Designing a minibinder against YunG

The target is the bacterial protein YunG: MYTENDLLRALRKSWSIQSSSKWSIDNPAKGQCGVTALVVNDILGGKIYKTWLDEGWHFYNTFDGERKDFTQEQFSYNLEYQDVRSNREEAFQDTNDIQYSYLKSQVYESLRES

The starting design is a helical minibinder of 66 residues: NLSEAELFALQKRGREVYVEAIDDGNYAALEEFVEIIEGADLLPEQRADFERFERRVEAEYAAKQQ

Backbone model:
Amino acid sequence: MYTENDLLRALRKSWSIQSSSKWSIDNPAKGQCGVTALVVNDILGGKIYKTWLDEGWHFYNTFDGERKDFTQEQFSYNLEYQDVRSNREEAFQDTNDIQYSYLKSQVYESLRES
Amino acid sequence: NLSEAELFALQKRGREVYVEAIDDGNYAALEEFVEIIEGADLLPEQRADFERFERRVEAEYAAKQQ
């Protein structure tokens, strides 16, 4: 069973232009929130939540009522979370099958190597 | 100039180096990566991206040493 730290380490190595068109070496989590919320949900379970930002909905996860925003590092400022309940269908509208399959496979590969 | 595949591999290595430096305390991996970037035939925009990345990793590493 993987910890949240194991998953964050794997995500940081796995995010790429193949999982989001907004990716850069300097901001690898940019544009990754929907696809990341899905992969985190696959591995750790929990629930998916969202917060409205100027640029649109921002997706993240909760476990036992605690918010865990794995892509928070894309922002240079603190977010004011609304914690609106969401789901996999809504998070998937932020990504596609190619990006999701890529990130999922890379994360599982990274977790097996550690 | 690097091919798409070469650039992708370099970017992937950079993200691995980030984790090694920050999580594992392996500063030598970062120094080695900086030398690789200095020798790489990068477009100006690509070089700027990697240099900004390097500065951020250096700053984060230094902050963890406190």
């Amino acid at each position: 069973m993987y910890t949240e730290n194991d998953l964050l380490r794997a995500l940081r190595k796995s995010w790429s232009i193949q999982s989001s068109s907004k990716w850069s070496i300097d901001n690898p989590a940019k544009g990754q929130c929907g696809v990341t919320a899905l992969v985190v949900n696959d591995i750790l379970g929990g629930k998916i939540y969202k917060t409205w930002l100027d640029e649109g909905w921002h997706f993240y996860n909760t476990f036992d009522g605690e918010r865990k925003d794995f892509t928070q590092e894309q922002f240079s400022y603190n977010l004011e979370y609304q914690d609106v309940r969401s789901n996999r269908e809504e998070a998937f509208q932020d990504t596609n099958d190619i990006q999701y399959s890529y990130l999922k496979s890379q994360v599982y590969e990274s977790l097996r190597e550690s | 100039n690097l091919s798409e595949a070469e650039l992708f591999a370099l970017q992937k290595r950079g993200r691995e180096v980030y984790v090694e430096a920050i999580d594992d305390g392996n500063y030598a991996a970062l120094e080695e990566f900086v030398e690789i970037i200095e020798g790489a035939d990068l477009l100006p925009e690509q070089r700027a991206d990697f240099e900004r990345f390097e500065r951020r990793v250096e700053a984060e590493y230094a902050a963890k040493q406190q």

The site on YunG combines the helical residues Arg9, Arg12, Lys13 and Tyr102 with loop residues from Trp15 to Pro28. The binder's helix 1 lies along the target's Arg9, Lys13, Ser16 to Gln18 and Trp23, while its helix 3 meets the target's Ile25 and Asp26. All structures and outcomes here are computed, and only experiments could confirm them. Each round mutates the running best and is compared with it.

Round 1. The binder's Asp23, in helix 1, forms a salt bridge with the target's Arg9. What does Asp23Glu do? Result: a predicted loss, so Asp23 stays. Glu23 pairs with the target's Arg12 instead. The charge is unchanged, so the extra methylene probably carries the carboxylate away from its better position near Arg9.

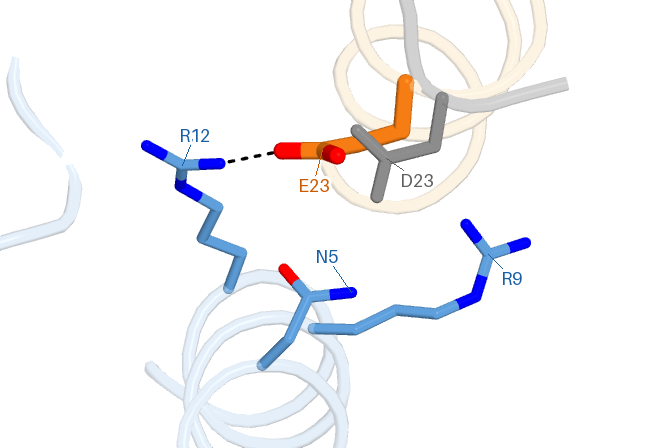
Asp23Glu beside the target's Asn5, Arg9 and Arg12, with the old side chain gray, the new one orange and target residues blue. Throughout, dashed lines are the polar contacts of just the one model drawn; only those that persist from model to model count as bonds in the text.

Round 2. The binder's Gln11, in helix 1, rests against the target's Trp23. How does Gln11Val fare? Result: the predicted loss is large, and the binder has no reliable placement. Valine is short and branches near the backbone, so it may fail to reach across the indole ring as glutamine can.

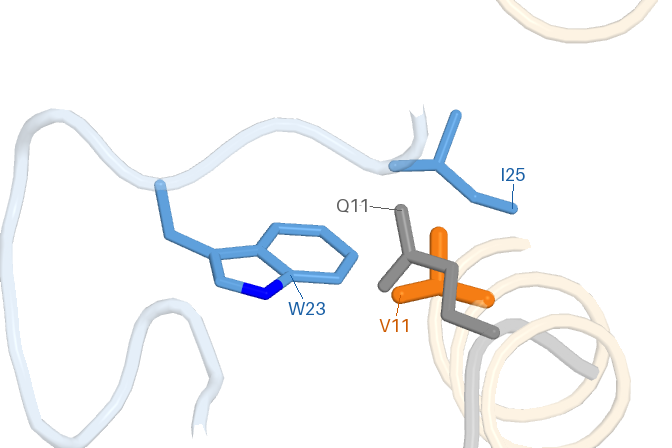
Gln11Val with the target's Trp23 and Ile25.

Round 3. The binder's Asp24 makes a second salt bridge from helix 1 to the target's Arg9. What follows from Asp24Asn? Result: a large predicted loss, with the binding mode left uncertain. Asparagine keeps the size but removes the charge, which suggests that the ion pair matters.

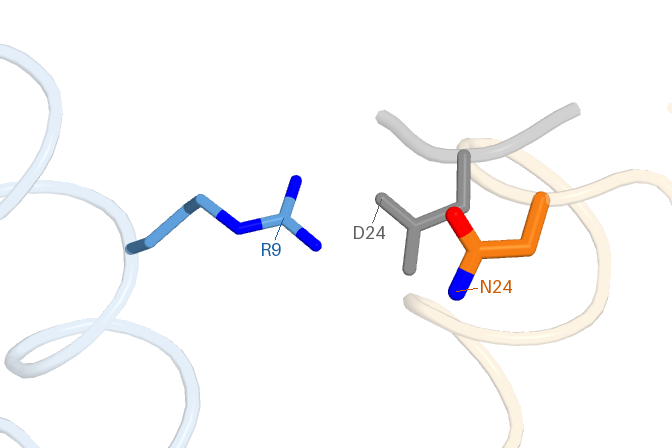
Asp24Asn with the target's Arg9.

Round 4. The binder's Phe8, early in helix 1, lies against the target's Ser16, Ile17 and Gln18. What is the effect of Phe8Tyr? Result: a predicted loss, and no dependable model of the complex. The added hydroxyl may be awkward to fit where the plain ring meets this loop.

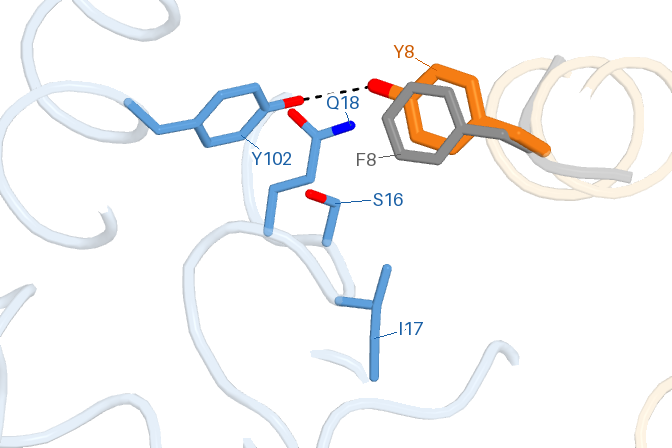
Phe8Tyr with the target's Ser16, Ile17, Gln18 and Tyr102.

Round 5. The binder's Arg15, in helix 1, touches the target's Lys13 and Trp23, while its Ile36, in helix 2, has no lasting target contact. How does Arg15Asn + Ile36Leu compare? Result: a predicted gain makes this the running best, with both mutations carried forward. Asn15 keeps the Lys13 contact, gives up Trp23 and hydrogen-bonds to the backbone of the target's Trp15. Leu36 also stays off the interface. The new bond and the removal of a positive charge beside Lys13 could both help, but neither mutation is tested alone.

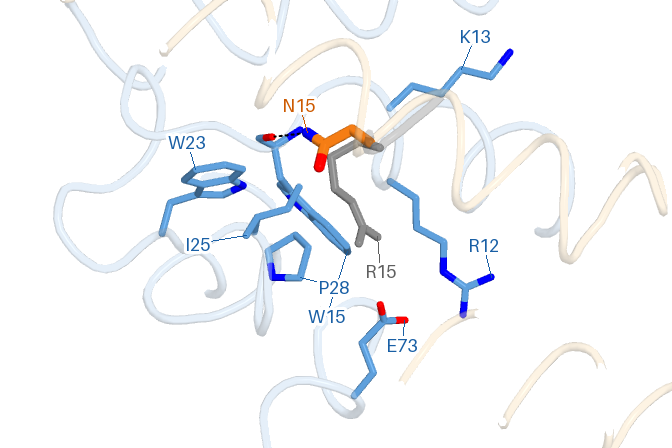
Arg15Asn among target residues including Lys13, Trp15 and Trp23.

Round 6. The binder's Gln11 still sits against the target's Trp23. What happens with Gln11Ile? Result: the design takes a large predicted loss and cannot be placed with confidence. Isoleucine is bigger than valine but branches at the same point, so more hydrophobic bulk seems no substitute for glutamine's shape or amide.

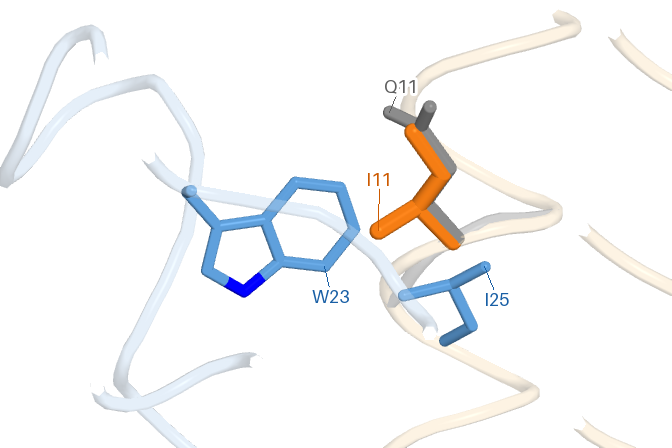
Gln11Ile laid onto the earlier design's pose, with the target's Trp23 and Ile25.

Round 7. The binder's Phe8 covers the target's Ser16 to Gln18. How does Phe8Arg fare? Result: a predicted loss. Arg8 only grazes Ile17 and Gln18, and the Ser16 contact is gone. A flexible, charged chain probably covers this loop less well than a flat ring.

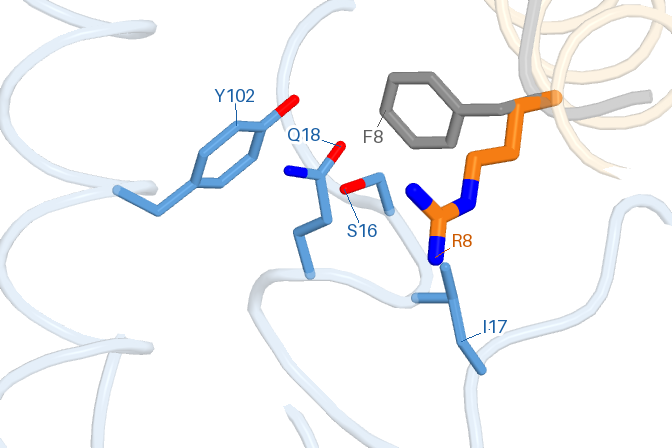
Phe8Arg with the target's Ser16, Ile17, Gln18 and Tyr102.

Round 8. The binder's Lys12, in helix 1, hydrogen-bonds to the target's Gln106 and to the backbone of its Lys13. What does Lys12Asn bring? Result: a large predicted loss, with no trustworthy docked arrangement. Asparagine can form hydrogen bonds too, but it is probably too short to span this gap.

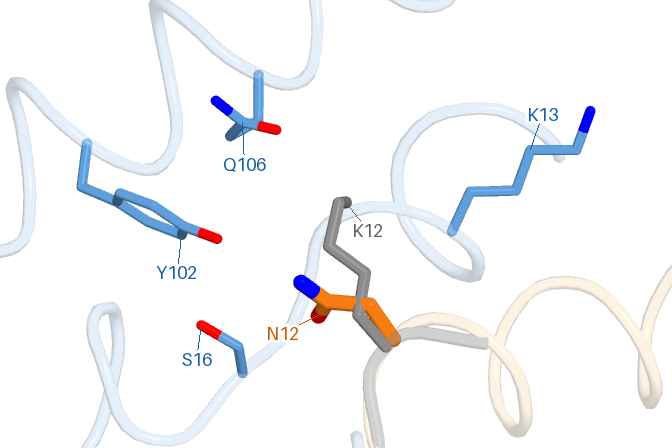
Lys12Asn with the target's Lys13, Ser16, Tyr102 and Gln106.

Round 9. The binder's Lys12 has the same two hydrogen bonds, to the target's Lys13 backbone and Gln106. What does Lys12Met bring? Result: a large predicted gain, and Met12 joins the running best. Both bonds disappear, and methionine settles against the target's Ser14. It keeps a long, unbranched shape without a charge, which may suit a spot near the target's positive Lys13 better than those bonds do.

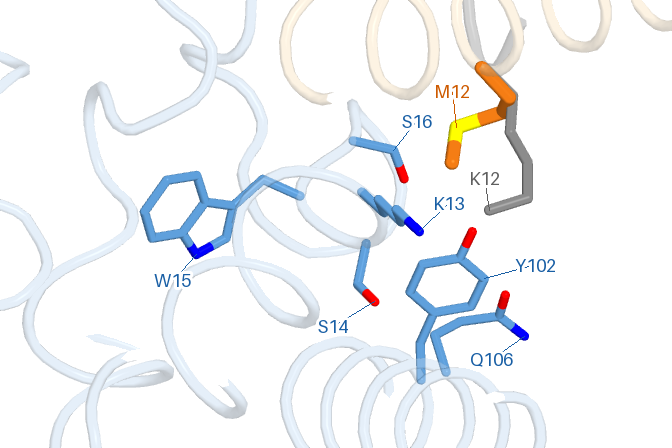
Lys12Met with the target's Lys13 to Ser16, Tyr102 and Gln106.

Round 10. The binder's Phe8 contacts the target's Ser16 to Gln18, and its Arg52, in helix 3, lies against the target's Asp26. What comes of Phe8Tyr + Arg52Glu? Result: the pair gives a large predicted loss. Tyr8 hydrogen-bonds to the target's Tyr102 but keeps only Gln18 of its loop contacts. Glu52 still touches Asp26, now setting two negative charges together. Repulsion is plausible, though Phe8Tyr already loses alone in round 4 and the share of each is unknown.

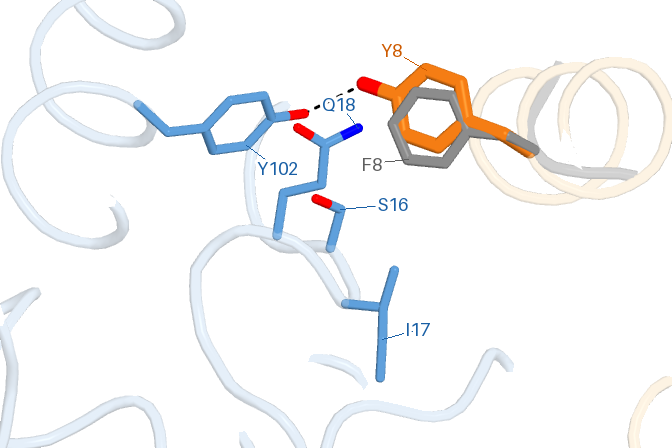
Phe8Tyr with the target's Ser16, Ile17, Gln18 and Tyr102.

Round 11. The binder's Asp23 now bridges the target's Arg9 and Arg12. Its Arg56, in helix 3, forms a salt bridge with the target's Asp26 and hydrogen-bonds to the backbone of Ile25 and Asp26. How does Asp23Pro + Arg56Glu do? Result: a large predicted loss leaves the complex unresolved. Proline removes a charge and may disturb helix 1, while glutamate would bring a like charge toward Asp26. Either could be responsible.

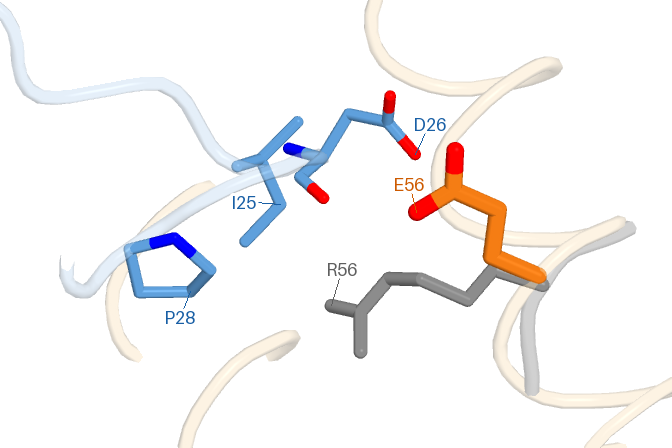
Arg56Glu laid onto the earlier design's pose, with the target's Ile25, Asp26 and Pro28.

Round 12. The binder's Met12 touches the target's Ser14, and its Phe53, in helix 3, leans on the target's Ile25. What is the effect of Met12Leu + Phe53Leu? Result: a predicted loss. Leu12 just brushes the target's Lys13, Ser16 and Tyr102, while Leu53 keeps the Ile25 contact. The binder's Arg56 gains a salt bridge with the target's Glu73. Reduced reach at position 12 or the missing ring at 53 may outweigh that bridge, but the two effects cannot be separated.

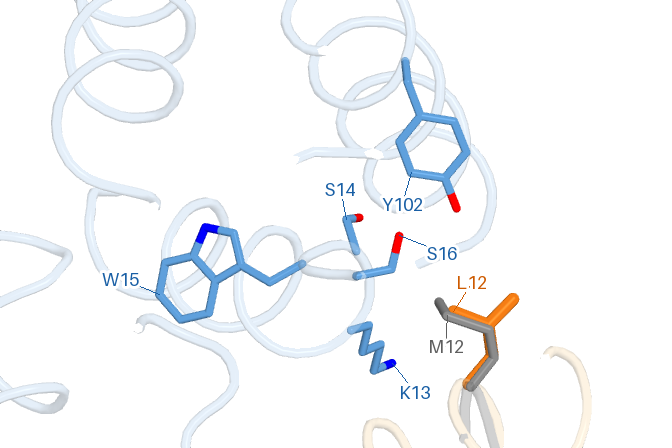
Met12Leu with the target's Lys13 to Ser16 and Tyr102.

Round 13. The binder's Phe53 remains against the target's Ile25. What happens with Phe53Tyr? Result: a predicted gain, and Tyr53 enters the running best. It keeps Ile25 and also touches the target's Asp26, so a ring with a polar tip seems to suit this mixed surface. The gain comes even though the binder's Asp49 now sits near the like charge of Asp26.

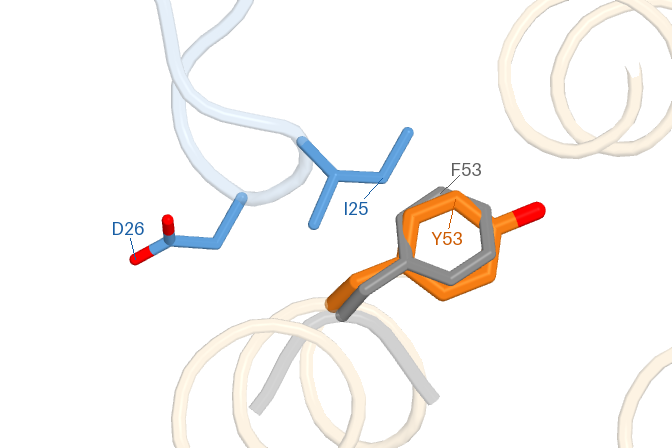
Phe53Tyr with the target's Ile25 and Asp26.

Round 14. The binder's Asn15 touches the target's Lys13 and hydrogen-bonds to the backbone of its Trp15. How does Asn15Phe compare? Result: the prediction is a large loss, without a credible bound position. Phenylalanine's side chain cannot make that bond, and its rigid ring may crowd the loop.

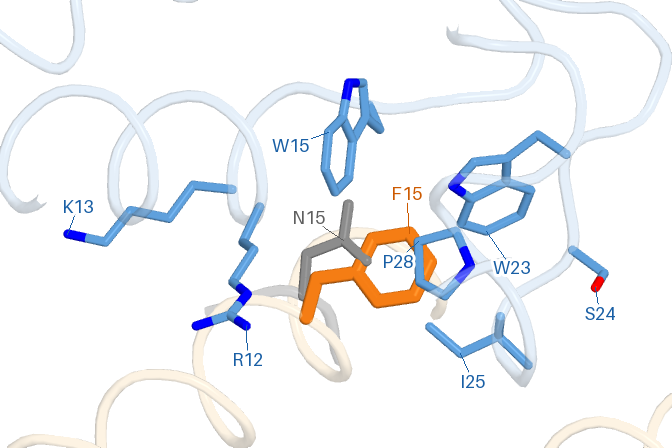
Asn15Phe laid onto the earlier design's pose, among target residues including Lys13, Trp15 and Trp23.

Round 15. The binder's Asn15 again meets the target's Lys13 and Trp15 backbone. What about Asn15Gln? Result: a large predicted loss. Gln15 keeps the backbone bond, adds one to the target's Trp23 and lies against Trp23 and Pro28. However, it leaves Lys13, and the binder's Tyr53 loses the target's Asp26. The longer amide may shift how the binder sits, though the contacts do not readily explain so large a loss.

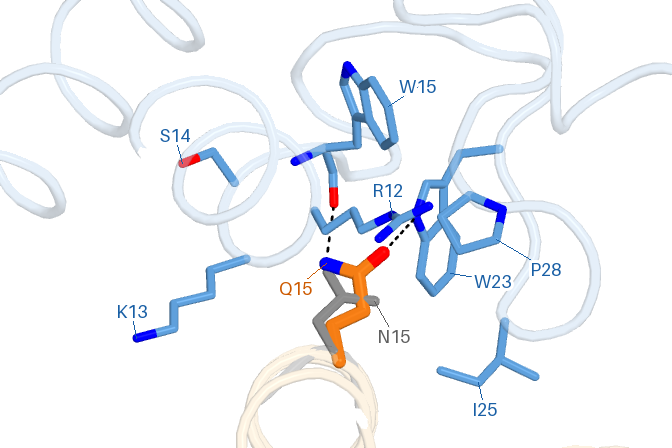
Asn15Gln among target residues including Lys13, Trp15, Trp23 and Pro28.

Round 16. The binder's Tyr53 spans the target's Ile25 and Asp26. What does Tyr53Ile do? Result: it brings a large predicted loss. Ile53 reaches only Ile25, which the binder's Asp49 now also touches. The binder's Tyr18 loses its contact with the target's Arg12, and its Arg56 loses a hydrogen bond to the Asp26 backbone. The aromatic ring may therefore help seat both helices.

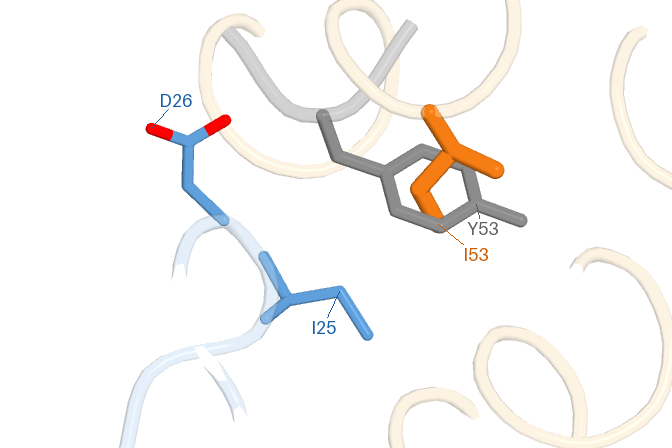
Tyr53Ile with the target's Ile25 and Asp26.

Round 17. The binder's Gln11 lies on the target's Trp23, and its Asp24 pairs with the target's Arg9. How does Gln11Thr + Asp24Glu fare? Result: a large predicted loss, with the docking in doubt. Threonine branches like valine and isoleucine, and glutamate may misplace the charge, but neither mutation is isolated here.

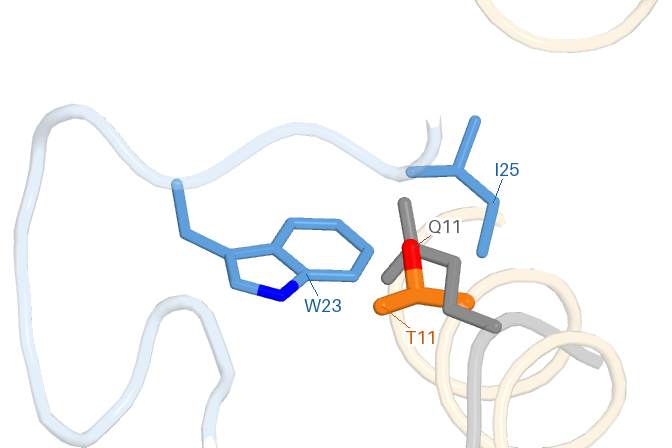
Gln11Thr with the target's Trp23 and Ile25.

Round 18. The binder's Gln11 keeps its contact with the target's Trp23. What does Gln11Ile do with Met12 and Tyr53 in place? Result: once more a large predicted loss and no reliable placement. The gains elsewhere apparently do not make room for a branched side chain here.

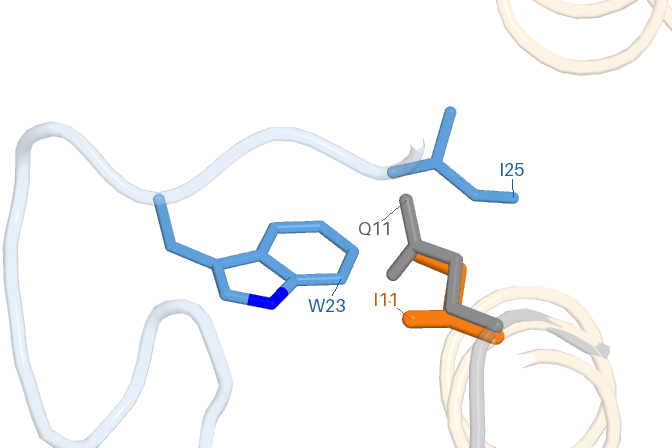
Gln11Ile with the target's Trp23 and Ile25.

Round 19. The binder's Arg56 hydrogen-bonds to the backbone of the target's Asp26. What follows from Arg56Phe? Result: the predicted loss is large, and the model settles on no convincing complex. Phenylalanine offers neither a side-chain hydrogen-bond donor nor a positive charge, and this acidic loop probably favors both.

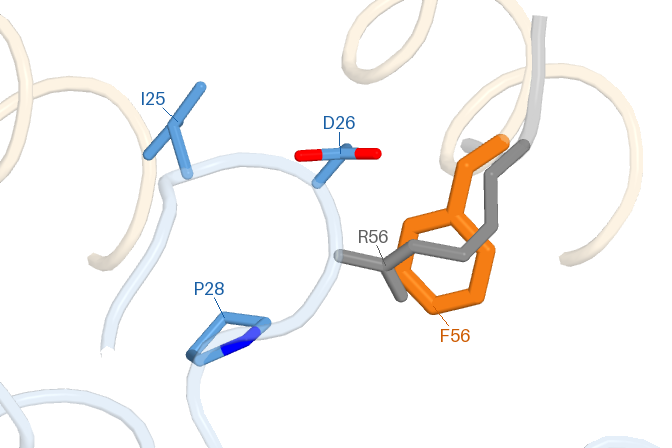
Arg56Phe laid onto the earlier design's pose, with the target's Ile25, Asp26 and Pro28.

The best design overall comes from round 13 and carries Lys12Met + Arg15Asn + Ile36Leu + Phe53Tyr. It shows a large predicted gain over the start, and its interface is modelled with confidence. In this final model, the binder's Met12 lies against the target's Ser16 and Trp23.

Its sequence is: NLSEAELFALQMRGNEVYVEAIDDGNYAALEEFVELIEGADLLPEQRADFERYERRVEAEYAAKQQ

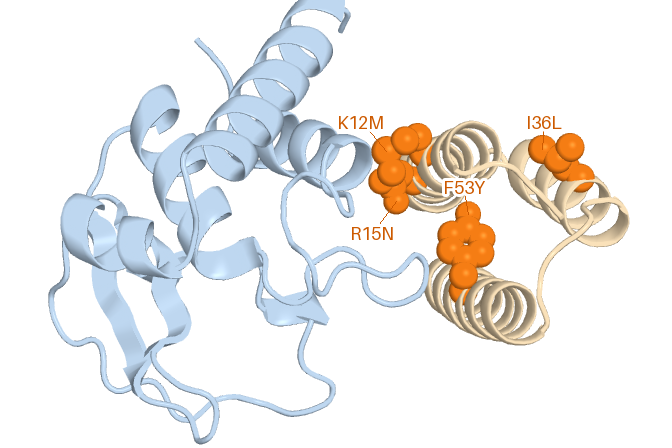
The whole final complex, with the target pale blue, the binder pale orange and the side chains that differ from the start as orange spheres.

Along the binder's helix 1, the predictions favor a plain aromatic ring at position 8 for the target's Ser16 to Gln18, glutamine at 11 against the target's Trp23, and a long, unbranched, uncharged methionine at 12. At 15 they favor asparagine, a short amide that reaches the target's Trp15 backbone, over glutamine or phenylalanine. Aspartates at 23 and 24 complement the target's Arg9, while the binder's Tyr18 and Val19, both untested, contact the target's Arg12, Arg9 and Lys13.

On helix 3, the predictions favor tyrosine at 53 across the target's Ile25 and Asp26, with the untested Phe50 also against Ile25, and arginines at 52 and 56 facing Asp26. They argue against valine or isoleucine at 11, a short polar residue at 12, lengthening Asp23, neutralizing Asp24, and giving up the ring at 8 or 53 or the arginine at 56. Acidic replacements at 52 and 56 also look unfavorable, although they appear only in paired mutations.